Student: The target is a LytTR family transcriptional regulator from Bacillota, possibly just one domain of it.

Target sequence: MSCDDIVYFEKKGRQAVIHTISENFKANMTTEEIWKQLDDKVFAHIHVSYIINLGHIRAIDGDEVVMDNEERLLIARSHKQNLKEKHMEFVRRMV

Starting binder sequence: MERKARQYLKMFEAAKEAYQEAKAEGNESVIAMAYQSMKDSTLSVKDLYKASPNNPVVRKALSEIKKALKDLGLVEELFFNDNQ

Computed backbone of the complex, before any changes:
């Protein structure tokens, strides 16, 4: 499984659920431990318990982000501006 | 409206669990982020309530949040303080 397949990480206690394009996996790592390993130019928090892959954002629609796996995730209010800025920077880097 | 209320309640509950776990571990950065996420969800459900005060799903979500914040000792700080 490559990082390119990962859509988002979801905290489940001291474990994380890895949501991919096809199926979900559990990791015996906290989302905090995962976050320390991630490139913060590619991934962003939208809530303390949710870390999304900027490369898998299909659209930002108001208070929701639509991901490539068709899931709609609510963006915690205080994370909205940061997400928009990081996504814009991510898209510019793909030129 | 009712889908968003249910989802914000789930986000609140996830943040509450993260908060309680982080407090038990003394993880200050996660405590701060979890606290903010509880605040975010509370404000979002309060906004849904303002838009649709008679919606039973919205009212229930807000009631659940208020009760949980009261149990945590955070109700005055996060529920009744609209200036944060």

Tutor: None of these binders has been made or tested, so every structure and every effect on binding is a prediction.

Student: What happens when the binder takes A14S and S44W?

Tutor: The modelled interface deteriorates. Ser14 in helix 1 gains a hydrogen bond to target Ser49, and Trp44 in helix 2 rests against target Asp63 and Arg77, where serine only grazed the arginine. However, binder Met11 loses target Ala76, and binder Glu21 loses target Gly13. The bulky ring may shift the binder, though neither mutation is tested alone. The starting design stays.

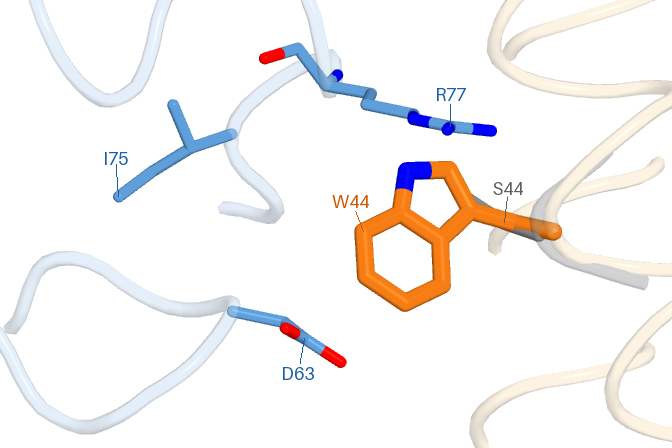
S44W beside target Asp63, Ile75 and Arg77, with the old side chain gray, the new one orange and target residues blue. Each close-up shows one of several predicted models, with close polar atoms joined by dashes; the text goes by what most predictions agree on, which may be fewer bonds.

Student: What about Y35R with S37D?

Tutor: The modelled interface improves, making this the best design so far. Both sit in helix 2, and position 35 has no lasting target contact with either side chain. Asp37 keeps serine's contacts with target His47 and Val48, including a hydrogen bond to the Val48 backbone, and adds a hydrogen bond to target His79. Binder Met33 now reaches His79 too, and binder Asp40 bonds to the backbone of target Arg77. A carboxylate suits a histidine partner, so S37D is the likelier contributor.

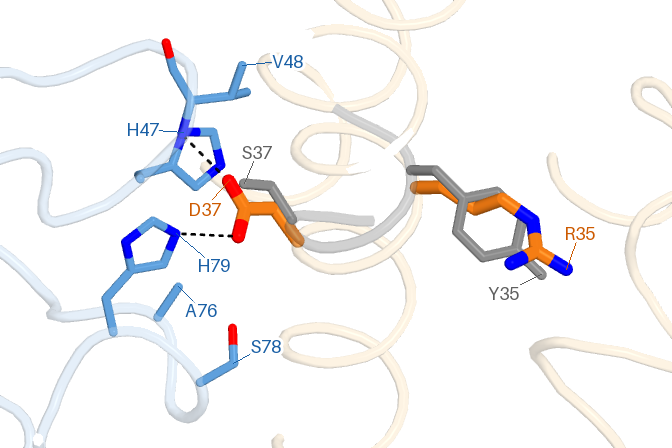
S37D and Y35R, with target His47, Val48, Ala76, Ser78 and His79.

Student: Keeping those, how do K4V and A15F fare?

Tutor: They give a predicted loss and are dropped. Valine cannot replace the salt bridge from binder Lys4 to target Asp63. Phe15 presses against target His47 and Val48, which alanine only brushed, but binder Met11 loses His47 and binder Tyr8 loses its hydrogen bond to Asp63. The ring may crowd helix 1 just as a charged anchor disappears.

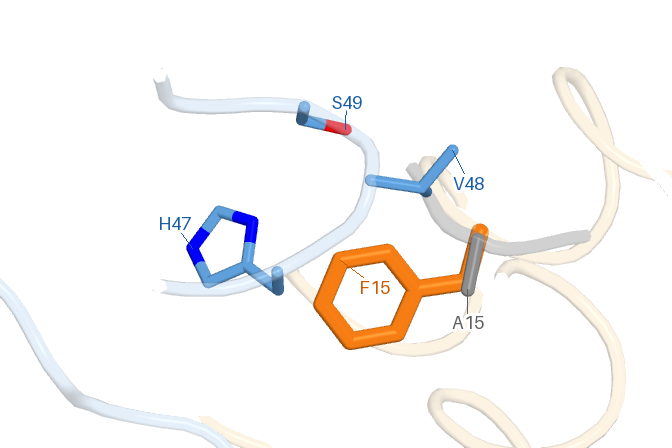
A15F near target His47, Val48 and Ser49.

Student: And A18E together with M33R?

Tutor: That variant is a poorer predicted binder. Glu18 keeps alanine's contacts and adds a salt bridge to target Lys11. But where Met33 lay against target His45, Val48 and His79, arginine retains only Val48, and binder Ala34 loses its own contact with that valine. A flexible, nonpolar methionine probably fits between those side chains better than a charged group.

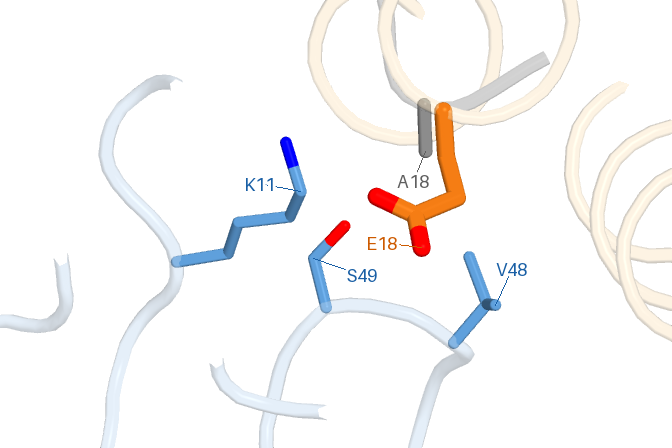
A18E with target Lys11, Val48 and Ser49.

Student: What do Q7V and S29D do?

Tutor: They are predicted to strengthen binding, and both join Y35R and S37D in the best design so far. Val7 in helix 1 sits against target Leu74, as glutamine did, and binder Lys4 now touches that leucine too. A nonpolar neighbour plausibly suits Leu74 better. Position 29 has no persistent target contact before or after. Aspartate near the start of helix 2 could stabilize the helix, so the credit cannot be divided.

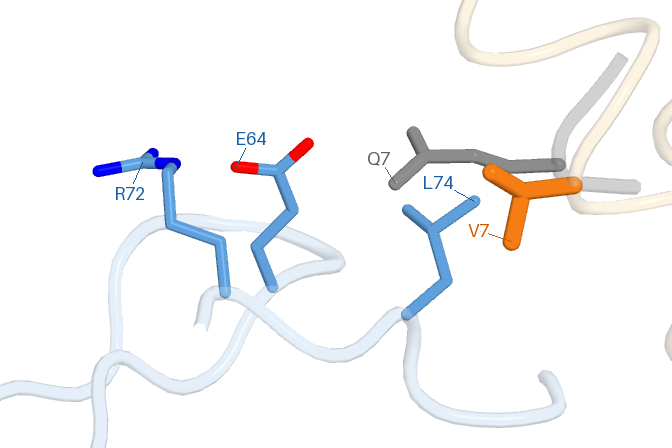
Q7V with target Glu64, Arg72 and Leu74.

Student: How does that design respond to A18S and N54E?

Tutor: The pair is predicted to be tolerated, with no real gain, so it is not kept. Ser18 holds on to target Val48 but loses alanine's contact with target Lys11, which forms a salt bridge with binder Glu17, perhaps compensating. Position 54, in a loop, makes no regular contact with the target either way.

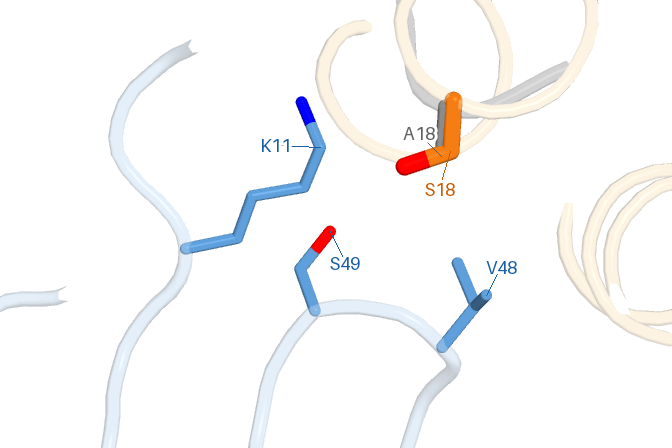
A18S beside target Lys11, Val48 and Ser49.

Student: Suppose we take K4L and E21K.

Tutor: The modelled interface deteriorates sharply. Leu4 still touches target Leu74 but cannot form the salt bridge to target Asp63. At binder position 21, a salt bridge to target Lys11 gives way to two positive charges close together, and binder Glu25 loses its pairing with target Arg14. Helix 1 thus gives up charge attraction at both ends, a likely reason for so large a loss.

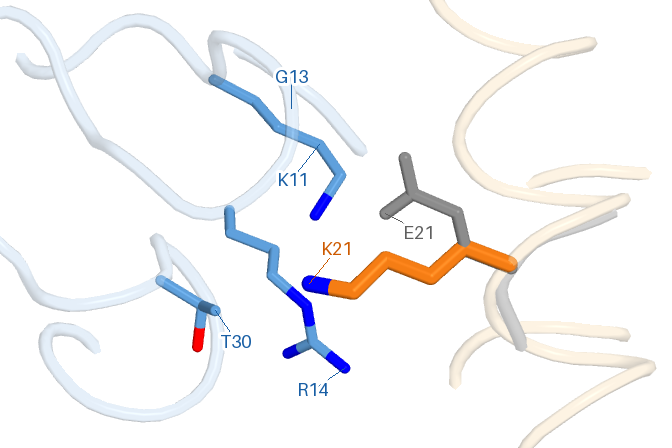
E21K with target Lys11, Gly13, Arg14 and Thr30.

Student: What if E21K comes with K10M instead?

Tutor: This is predicted to weaken binding, though less severely. Binder Lys10 only skimmed target Glu10 and Tyr50, and methionine skims just the tyrosine. Lys21 gives up the bridge to target Lys11 and merely grazes target Thr30. The contact from binder Ala18 to Lys11 goes, as does the bridge from binder Glu25 to target Arg14. Both E21K variants suffer, suggesting that this positive patch disfavors another lysine.

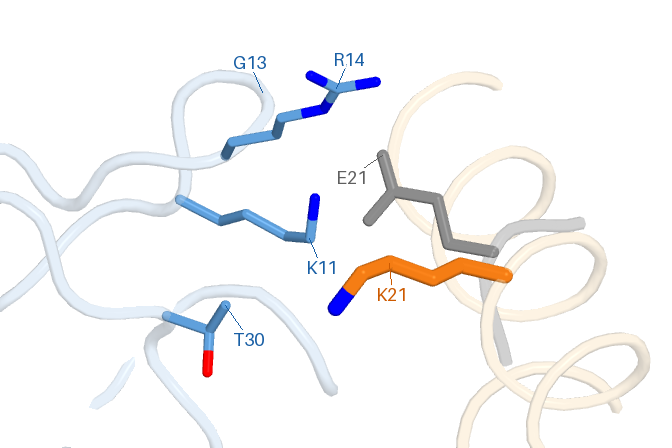
E21K shown against target Lys11, Gly13, Arg14 and Thr30.

Student: How about A18L with D40I?

Tutor: The predicted loss is large, and the binder can no longer be placed reliably, so the new contacts are unknown. Binder Asp40 lay along target Ala76, Arg77 and Ser78, hydrogen bonding to the backbone of the latter two and to Ser78 itself. An isoleucine side chain cannot make such bonds. Leucine may also be awkward where Ala18 met target Lys11 and Val48. Either mutation could be responsible.

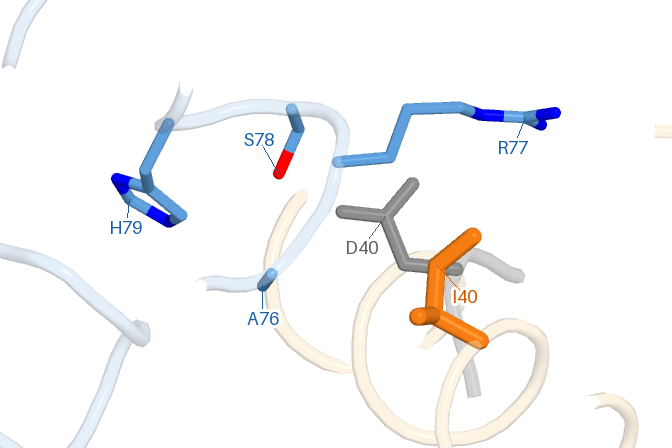
D40I with target Ala76, Arg77, Ser78 and His79.

Student: Further along helix 2, what comes of L43I and D47Y?

Tutor: Together they are predicted to be damaging. Ile43 rests on target Arg77 just as leucine did. Tyr47 also lies against that arginine, but the salt bridge from binder Asp47 is gone, and binder Lys4 loses target Leu74. An aromatic ring can pair well with arginine, yet here it seems a poor trade for the negative charge.

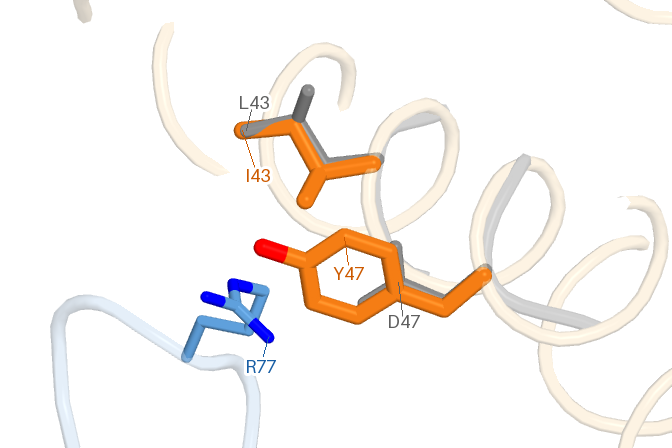
L43I and D47Y around target Arg77.

Student: And Y8I with A15H?

Tutor: That makes a much poorer predicted binder. Binder Tyr8 covered target Leu74 and hydrogen bonded to target Asp63, while isoleucine has no hydroxyl and hardly reaches the leucine. His15 leans on target His47 and Val48. Binder Met11 gains target Tyr50 but loses its backbone hydrogen bond with His47, as it did in the Phe15 variant, hinting that rings at 15 crowd this spot. Binder Arg3 and Lys4 also let go of target Glu64 and Leu74, respectively.

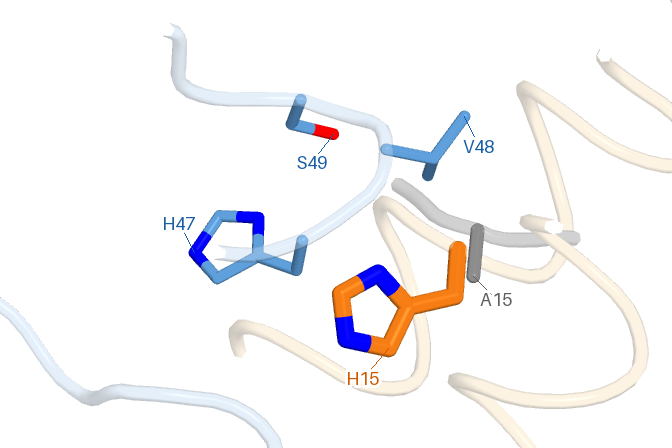
A15H next to target His47, Val48 and Ser49.

Student: What is the effect of K10E and M11F?

Tutor: The modelled interface deteriorates. Binder Glu10 loses lysine's faint contacts with target Glu10 and Tyr50. Phe11 keeps methionine's backbone hydrogen bond with target His47 and its contacts with His47 and Leu74, but exchanges target Ala76 for Tyr50. A rigid ring may follow this surface less well than a flexible chain, though the charge reversal could also matter.

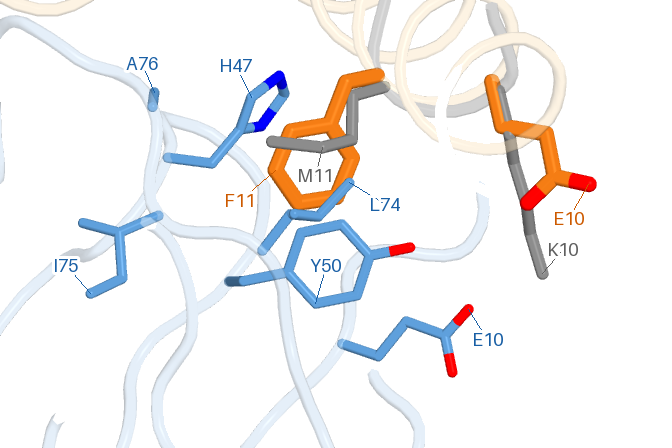
M11F and K10E among target Glu10, His47, Tyr50, Leu74, Ile75 and Ala76.

Student: Where do A14E and E25Q leave us?

Tutor: Predicted binding is about unchanged, so the best design so far stays. Ala14 had only light contact with target His47 and Ser49. Glutamate reaches target Tyr50 and hydrogen bonds to it, but also approaches the like charge of target Glu10. Gln25 loses the salt bridge to target Arg14, and binder Asp37 sits less closely against target Val48. The gains and losses may cancel.

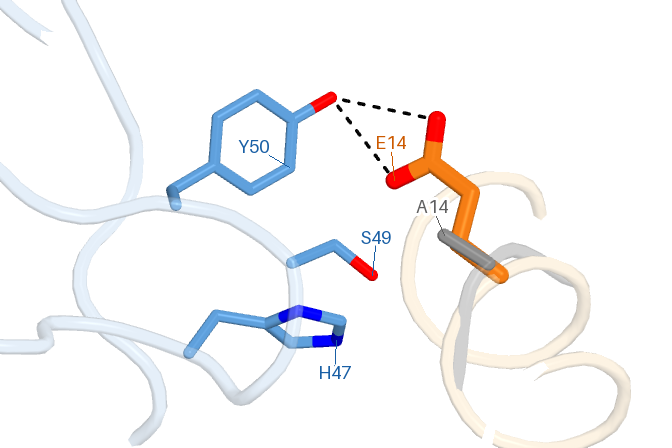
A14E with target His47, Ser49 and Tyr50.

Student: What about M11F paired with A34G?

Tutor: The result is a predicted loss. Phe11 again swaps target Ala76 for Tyr50. Gly34 lacks the methyl group that rested on target Val48 and now scarcely meets it, and glycine also tends to destabilize helices. Both phenylalanine variants fare worse, which points toward methionine at 11 without isolating the effect.

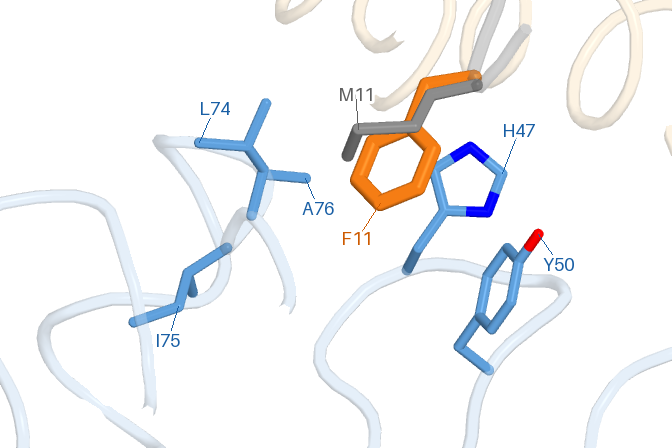
M11F with target His47, Tyr50, Leu74, Ile75 and Ala76.

Student: How do A14D and E25A compare?

Tutor: They are predicted to be tolerated, without an advantage, and are not kept. Asp14 hydrogen bonds to target Tyr50, while binder Lys10 gains a hydrogen bond to that tyrosine and a salt bridge to target Glu10. Ala25 gives up target Arg14. That bridge therefore looks dispensable, at least when position 14 supplies new contacts.

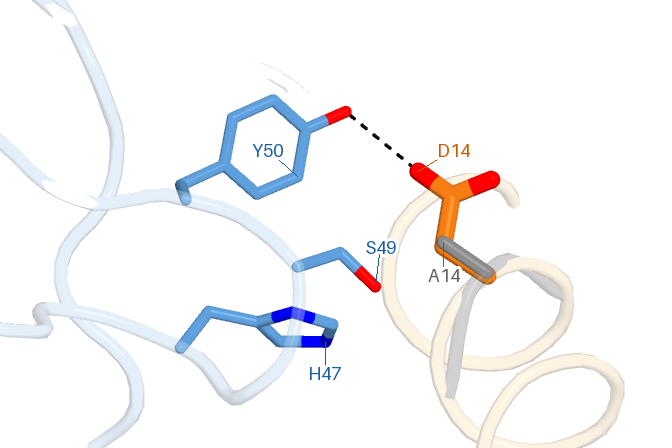
A14D near target His47, Ser49 and Tyr50.

Student: And K10E with S44E?

Tutor: The modelled interface holds about level, so the best design so far stands. Glu44 turns serine's slight contact with target Arg77 into a salt bridge, but binder Leu43 loses that arginine, perhaps offsetting it. Binder Glu10 again has no lasting partner. Since K10E is tolerated here, M11F looks the likelier cause of their earlier joint loss.

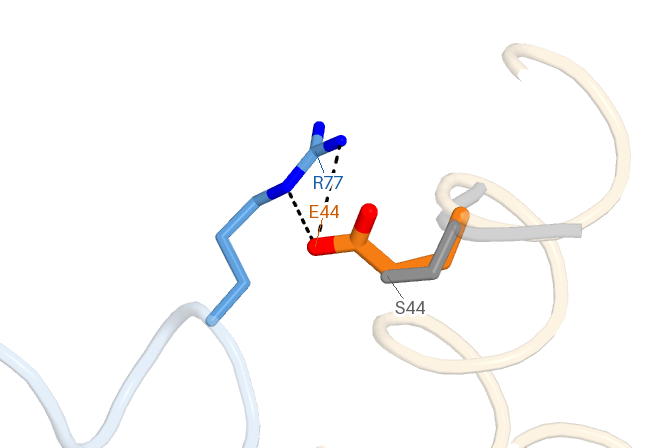
S44E beside target Arg77.

Student: Which design comes out best overall?

Tutor: The one carrying Q7V, S29D, Y35R and S37D. It is a better predicted binder than the start, and its interface is modelled with confidence.

Final sequence: MERKARVYLKMFEAAKEAYQEAKAEGNEDVIAMARQDMKDSTLSVKDLYKASPNNPVVRKALSEIKKALKDLGLVEELFFNDNQ

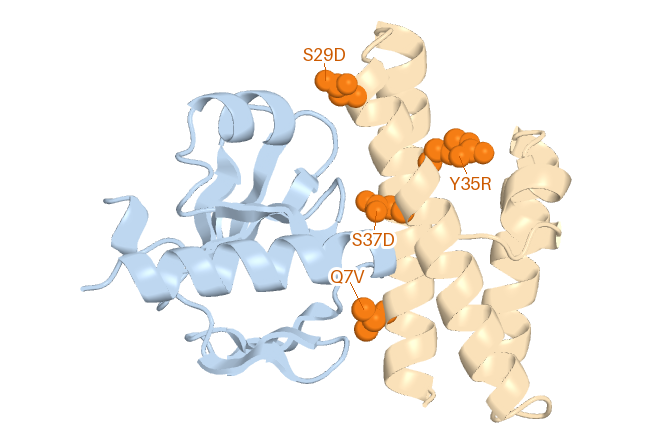
The whole final complex, with the target pale blue, the binder pale orange and the side chains that differ from the start as orange spheres.

Student: So what does this target want from a binder?

Tutor: The mutations came in pairs, so individual preferences are inferences. On binder helix 1, the predictions favor Val7, Tyr8 and a flexible Met11 around target Leu74, with Lys4 and the Tyr8 hydroxyl engaging target Asp63, and an acidic residue at 21 facing target Lys11.

On helix 2, they favor nonpolar Met33 and Ala34 against target Val48, followed by acidic side chains: Asp37 for target His79, Asp40 for target Arg77 and Ser78, and Asp47 for Arg77.

Binder positions 10, 14 and 25 appear more forgiving. The predictions argue against rings at 11 and 15, tryptophan at 44, positive charge at 21 or 33, and trading the polar anchors at 4, 8, 40 and 47 for more hydrophobic side chains.